Side-chain changes in a nanobody modelled against an acyl carrier protein

The target was an acyl carrier protein from an unclassified Pantoea: MKIINQEIKQIIATVLDTPAAGIEDNHSLVWDLHADSMNLTEIVCHLEGRFDIAIVNREVGADPTVASLSAIVAQRIASKAQDEAVR

The starting binder was a nanobody of 121 residues: QVQLVESGGGLVQAGGSLRLSCAASGYVSKIRLIGWFRQAPGKEREGVAAMVKSNGYLLYADSVKGRFTISRDKGKNTVYLQMDSLKPEDTATYYCAALLLGPDGGPADHWGQGTQVTVSS

The predicted pose of the binder on its target:
């Protein structure tokens, strides 16, 4: 869903102090946007809070892109209530 | 299955207001994220506003913040988009869409048929 991608770009822009308009879906957070490990942790923390999800570091991997992070967020939103209902 | 039906579109003068409705039916308890998207001729479809069902967090495109408000009527499974201070650039087909878990275990989008909003200058 494009609105998830739009929110991710806003978070990245704020954490990295860079214009959101310059962020593209295929950008690597590490190689293209120059995020360090603390930046990545902060971005993920914001996503978890806004979408009420849990994101496991192993899922994100070493080289997330805006697109790959969007896909992870969409998956966790879609599956969340089922996991809680089972418990 | 989930079904989404939009209503409330029409022709309005710049500066005016419209309220769109999205009636959801079927397996509505499976909806995780629901919101509004729009597409103007020759442009890509863009997100306008959405609601995260689990915690009520609201997302808005920057271009509509302060002018548009998403809300819901829990009793009717209906989501609304109140559009105020409308501009000609808001002219588009508006779609209700919902995110839920698809049959392959991945996220799936369900879309309504769309409702036309035309803002005249």
């Amino acid at each position: 869903m494009k609105i998830i991608n739009q929110e991710i770009k806003q978070i990245i822009a704020t954490v990295l102090d860079t214009p959101a308009a310059g962020i593209e879906d295929n950008h690597s957070l590490v190689w293209d946007l120059h995020a360090d490990s603390m930046n990545l942790t902060e971005i993920v923390c914001h996503l978890e809070g806004r979408f009420d999800i849990a994101i496991v570091n192993r899922e994100v991997g070493a080289d997330p892109t805006v697109a790959s992070l969007s896909a992870i967020v969409a998956q966790r939103i879609a599956s969340k209530a089922q996991d809680e209902a089972v418990r | 299955q989930v079904q989404l039906v939009e209503s409330g579109g029409g022709l309005v003068q710049a500066g005016g207001s419209l309220r769109l409705s999205c009636a959801a039916s079927g397996y509505v308890s499976k909806i995780r994220l629901i919101g509004w998207f729009r597409q103007a001729p020759g442009k890509e479809r863009e997100g306008v506003a959405a609601m995260v069902k689990s915690n009520g967090y609201l997302l808005y495109a920057d271009s509509v913040k302060g002018r548009f408000t998403i809300s819901r009527d829990k009793g009717k499974n209906t989501v609304y988009l109140q559009m105020d201070s409308l501009k000609p650039e808001d002219t588009a087909t508006y779609y209700c869409a919902a995110l839920l878990l698809g049959p392959d275990g991945g996220p799936a989008d369900h879309w309504g048929q769309g409702t036309q909003v035309t803002v005249s200058s």

The site was mostly helical and comprised the target's N-terminal stretch from Met1 to Gln10, the segment from Gly49 to Asp52, and the helix from Ala74 to Ala85. Residues are numbered sequentially along each chain, without an antibody numbering scheme. All structures and outcomes were computed, and none was measured experimentally. Each round changed the best design so far, called the baseline.

In the first round, the binder received arginine in place of Ser54 in CDR2 and isoleucine in place of Asp109 in CDR3, and the predicted complex was far weaker. Ser54 had hydrogen-bonded to the target's Asp52, and Asp109 had rested against its Met1. The variant could not be placed reliably, and neither change could be blamed alone.

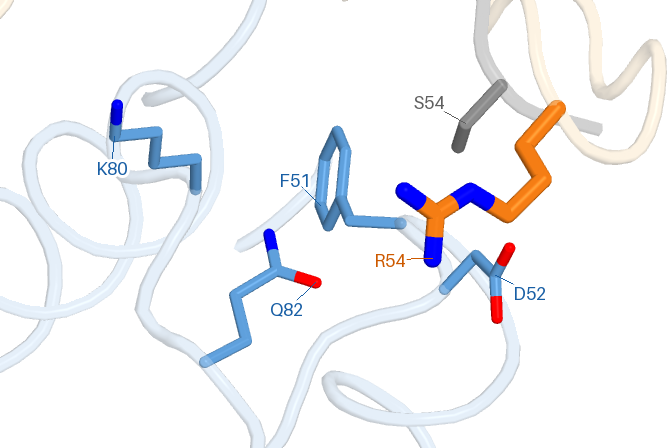
Arginine in place of Ser54 near target Phe51, Asp52, Lys80 and Gln82, with the old side chain gray, the new one orange and target residues blue. Only one of the repeated predictions is pictured each time, with dashes for its possible hydrogen bonds; the text counts only contacts that most of the models share.

Methionine in place of Tyr57 in CDR2, set against the baseline, gave much weaker predicted binding. The tyrosine had lain against the target's Arg50. No dependable pose emerged, but a flexible chain lacking both ring and hydroxyl may have been a poor partner for that polar residue.

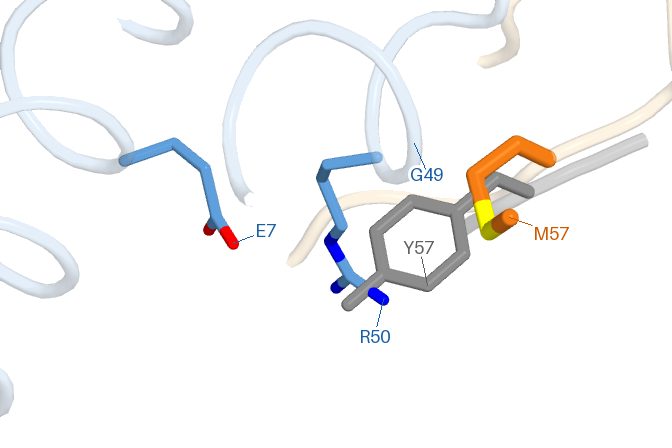
Methionine in place of Tyr57, with target Glu7, Gly49 and Arg50.

By the model's reckoning, the variant with leucine in place of Arg32 in CDR1 bound about as well as the baseline, which was retained. Arginine had contacted the target's Ile77 and Ala78 and hydrogen-bonded to the Ala78 backbone. Leucine kept the packing without the bond, while contacts elsewhere shifted, suggesting that the charged tip was dispensable.

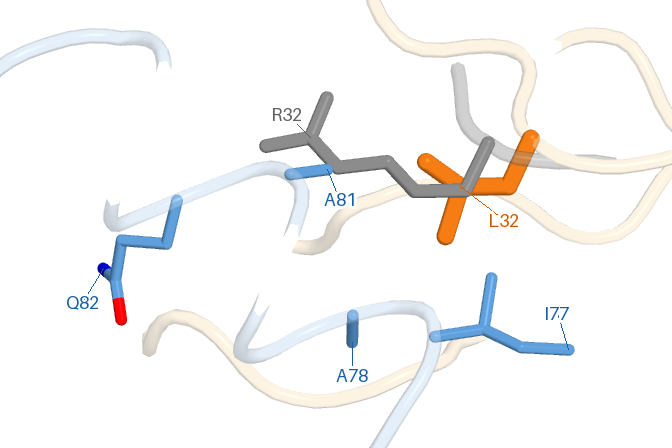
Leucine in place of Arg32, with target Ile77, Ala78, Ala81 and Gln82.

Once proline was put in place of Tyr57, the predicted interaction was severely undermined. No convincing pose replaced the one in which tyrosine met the target's Arg50. Proline offers no polar side chain and restricts the backbone, either of which could have mattered.

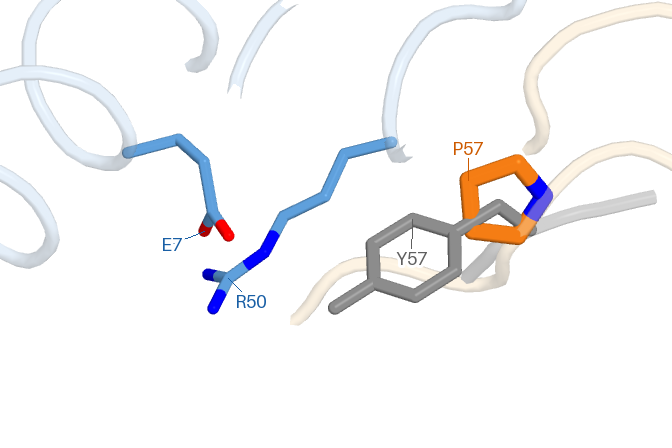
Proline in place of Tyr57, overlaid on the earlier pose beside target Glu7 and Arg50.

When valine was introduced in place of Leu99 in CDR3, the modelled complex was far weaker. Leucine had touched both Met1 and Ile77 of the target, linking two parts of the site. The variant's position was uncertain, but valine was plausibly too short to span them.

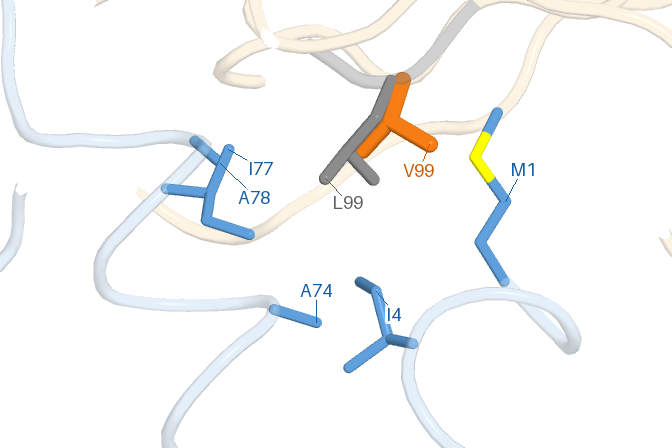
Valine in place of Leu99, overlaid on the earlier pose among target Met1, Ile4, Ala74, Ile77 and Ala78.

Compared with the baseline, glycine in place of Leu59 in CDR2 was predicted to bind much more weakly. Leucine had nestled against the target's Ile3, Glu7 and Phe51. The model found no reliable arrangement without it, probably because a largely hydrophobic patch had lost its cover.

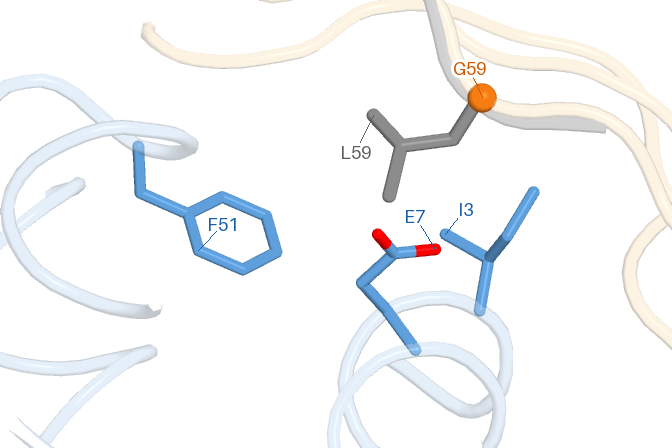
Glycine in place of Leu59, overlaid on the earlier pose beside target Ile3, Glu7 and Phe51.

The model judged the variant with tyrosine in place of Arg32 a far weaker binder than the baseline. It yielded no trustworthy pose. Since leucine had been tolerated, the rigid ring may have been too bulky beside the target's Ile77 and Ala78.

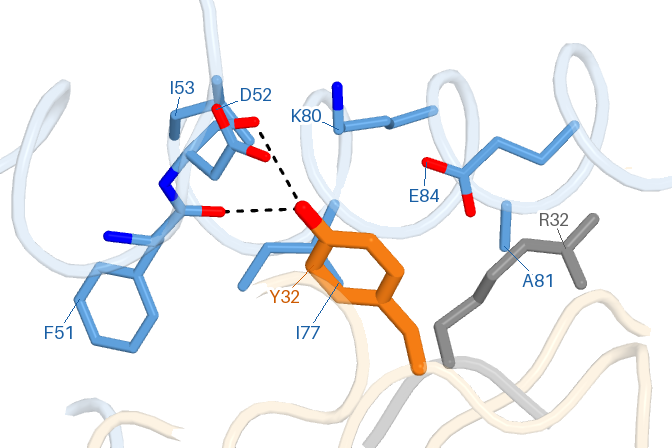
Tyrosine in place of Arg32, with target residues including Ile77, Lys80, Ala81 and Glu84.

With tyrosine in place of Ser54, the computed interaction was badly undermined, and the binder's placement became uncertain. This change was made alone, and it suggested that the small serine could hydrogen-bond to the target's Asp52 where a large side chain did not fit.

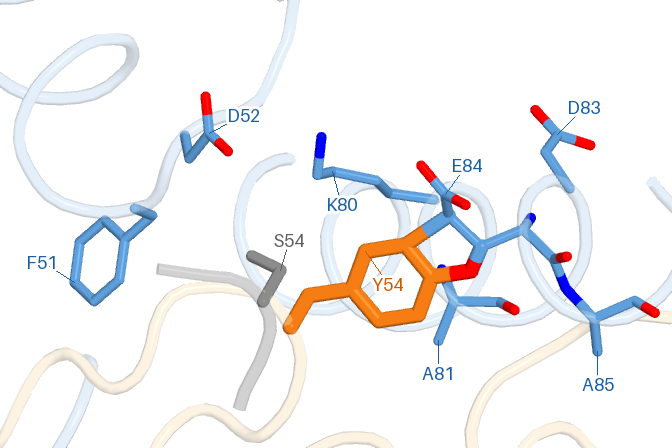
Tyrosine in place of Ser54, with target residues including Phe51, Asp52 and Lys80.

When glycine was introduced in place of Arg32, the predicted complex was far tighter, and this variant became the baseline. Arginine's packing and hydrogen bond gave way to a faint contact with the target's Ile77 and Ala81. Elsewhere, the binder's Ser54 settled against Asp52, its Tyr57 hydrogen-bonded to Glu7, and its Leu99 reached Ala74, although its Gly47 lost a bond to Gln6 and its Leu101 left Ser79. Removing the side chain, or freeing the backbone, may have let the rest of the binder seat better.

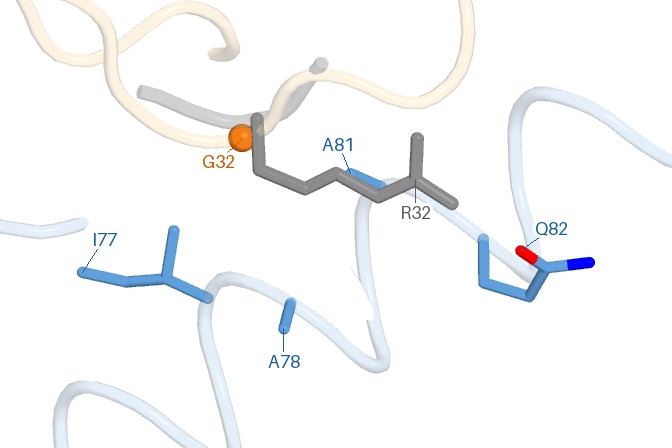
Glycine in place of Arg32, with target Ile77, Ala78, Ala81 and Gln82.

Against this new baseline, tyrosine in place of Leu99 gave much weaker predicted binding. The ring kept the target's Met1 and Ala74 but exchanged Ile77 for Ile4, while the binder's Leu101 regained Ser79. Taken with the valine result, this implied a hydrophobic space closely matched to leucine's size and shape.

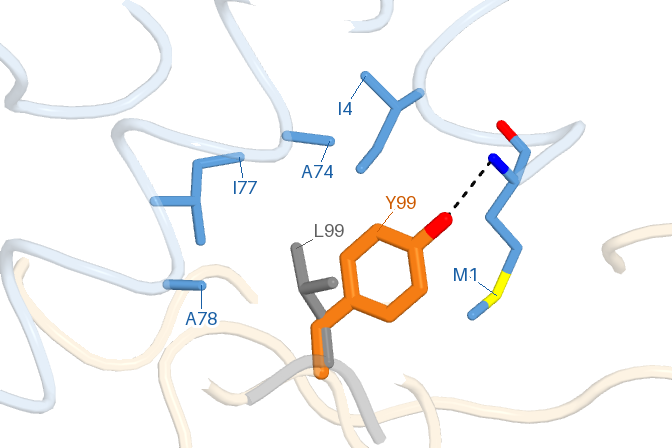
Tyrosine in place of Leu99, with target Met1, Ile4, Ala74, Ile77 and Ala78.

By the model's estimate, the variant with glycines in place of both Ser54 and Pro107 was a far weaker binder. Serine had bonded to the target's Asp52, and the CDR3 proline had sat against its Ala74 and Gln75. No pose was dependable, and the lost side chains and added flexibility could not be weighed separately.

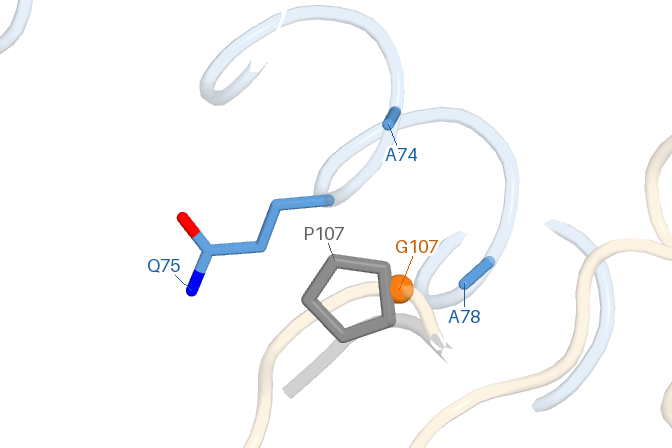
Glycine in place of Pro107, with target Ala74, Gln75 and Ala78.

Once tyrosine was put in place of Leu100 in CDR3, the predicted interaction was essentially preserved, and the baseline stood. Both side chains only grazed the target's Ala78, which probably explained the tolerance. The binder's Tyr57 lost a hydrogen bond to the target's Arg50 at no evident cost.

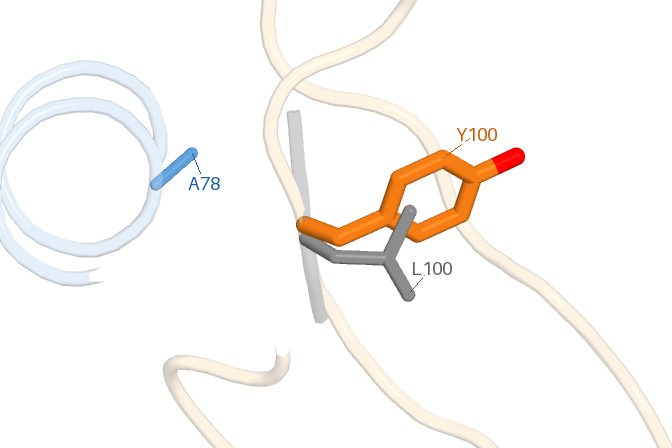
Tyrosine in place of Leu100, with target Ala78.

When arginine was introduced in place of Lys30 in CDR1, the modelled complex was about as tight as before, and the change was not kept. Each residue merely brushed the target's Ala81, Gln82 and Ala85, so one positive side chain apparently served as well as the other.

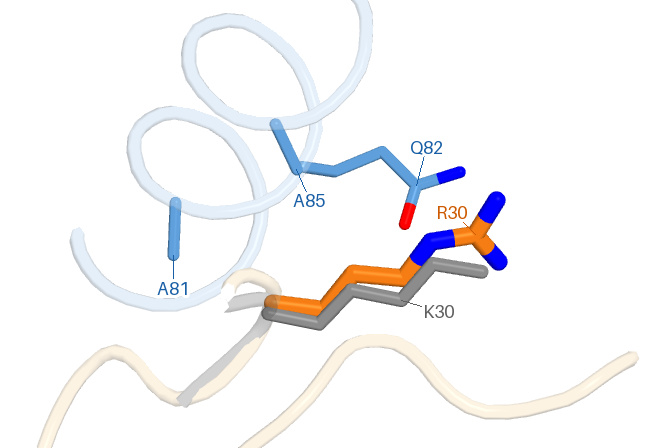
Arginine in place of Lys30, with target Ala81, Gln82 and Ala85.

Leucine in place of Lys53 in CDR2 was roughly equivalent to the baseline in predicted binding and was not adopted. Neither residue engaged the target consistently, and a renewed contact between the binder's Leu101 and the target's Ser79 brought no clear benefit.

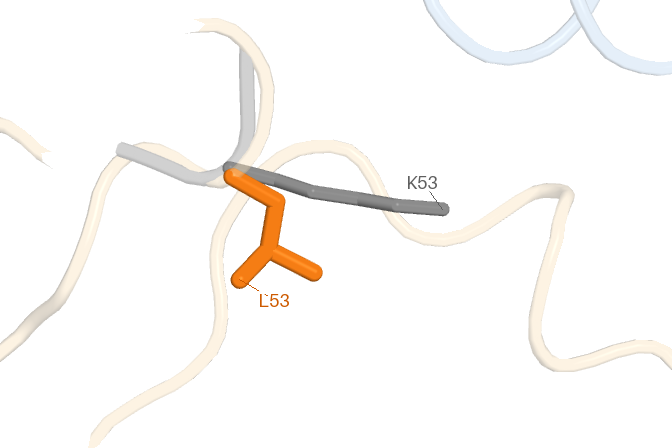
Leucine in place of Lys53, with no target residue near enough to be drawn.

The model rated the variant with asparagine in place of Tyr57 and arginine in place of Gly106 a stronger binder, and it became the baseline. Tyrosine had hydrogen-bonded to the target's Glu7 and Arg50, whereas asparagine bonded to the Arg50 backbone. The binder's Asn55 lost its bond to that backbone, but its Leu58 gained a backbone bond to Arg50, its Leu59 packed there too, and its Gly47 recovered the bond to Gln6. Position 106 in CDR3 scarcely reached the target's Gln75 before or after. Asparagine can hydrogen-bond as tyrosine can, unlike methionine or proline side chains, which might explain its acceptance, but the gain belonged to the pair.

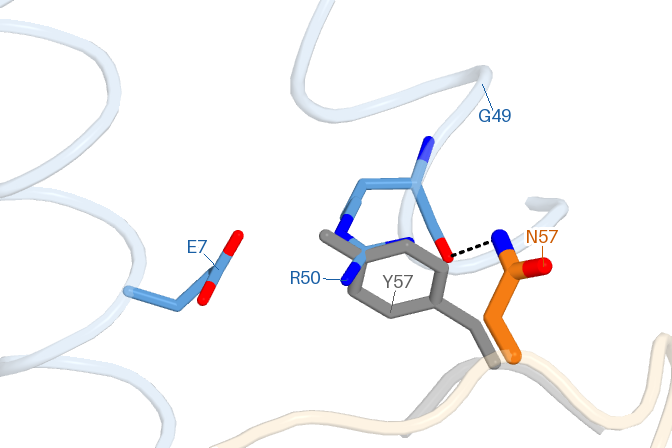
Asparagine in place of Tyr57, with target Glu7, Gly49 and Arg50.

Once glutamate was put in place of Asp109, the predicted interaction was strengthened, and the change was kept. Glutamate retained the packing against the target's Met1 and added a hydrogen bond to its backbone. The extra methylene presumably brought the carboxylate within reach.

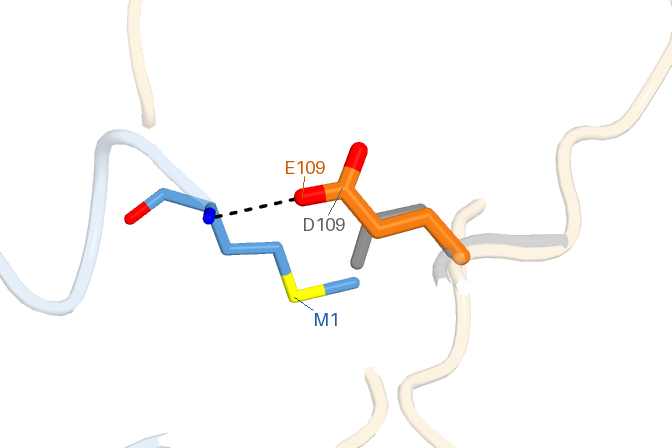
Glutamate in place of Asp109, with target Met1.

The best design overall carried Gly32, Asn57, Arg106 and Glu109. It had a confidently modelled interface and was predicted to bind far better than the start: QVQLVESGGGLVQAGGSLRLSCAASGYVSKIGLIGWFRQAPGKEREGVAAMVKSNGNLLYADSVKGRFTISRDKGKNTVYLQMDSLKPEDTATYYCAALLLGPDGRPAEHWGQGTQVTVSS

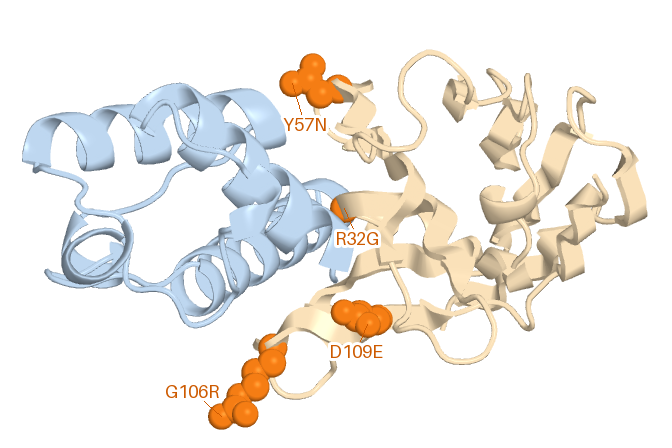
The final complex, with the target pale blue, the binder pale orange and side chains differing from the start as orange spheres.

The predictions favored hydrophobic side chains of well-matched size at the core: leucine at binder position 59 against the target's Ile3 and Phe51, and leucine at 99 against its Met1, Ala74 and Ile77. The binder's Leu33, Phe37, Ala50, Val52, Leu101 and Pro107 extended this packing, and its Glu44 formed a salt bridge with the target's Lys2, although none was tested alone. Around the core, the predictions favored serine at 54 for the target's Asp52, a hydrogen-bonding residue at 57 for its Arg50 (asparagine, tested only with Arg106), and glutamate at 109 for its Met1. Glycine was preferred at 32, while binder positions 30, 53 and 100 were indifferent to the changes tried. The choices to avoid, by prediction, were tyrosine at 32, 54 or 99, valine at 99, glycine at 59, and methionine or proline at 57.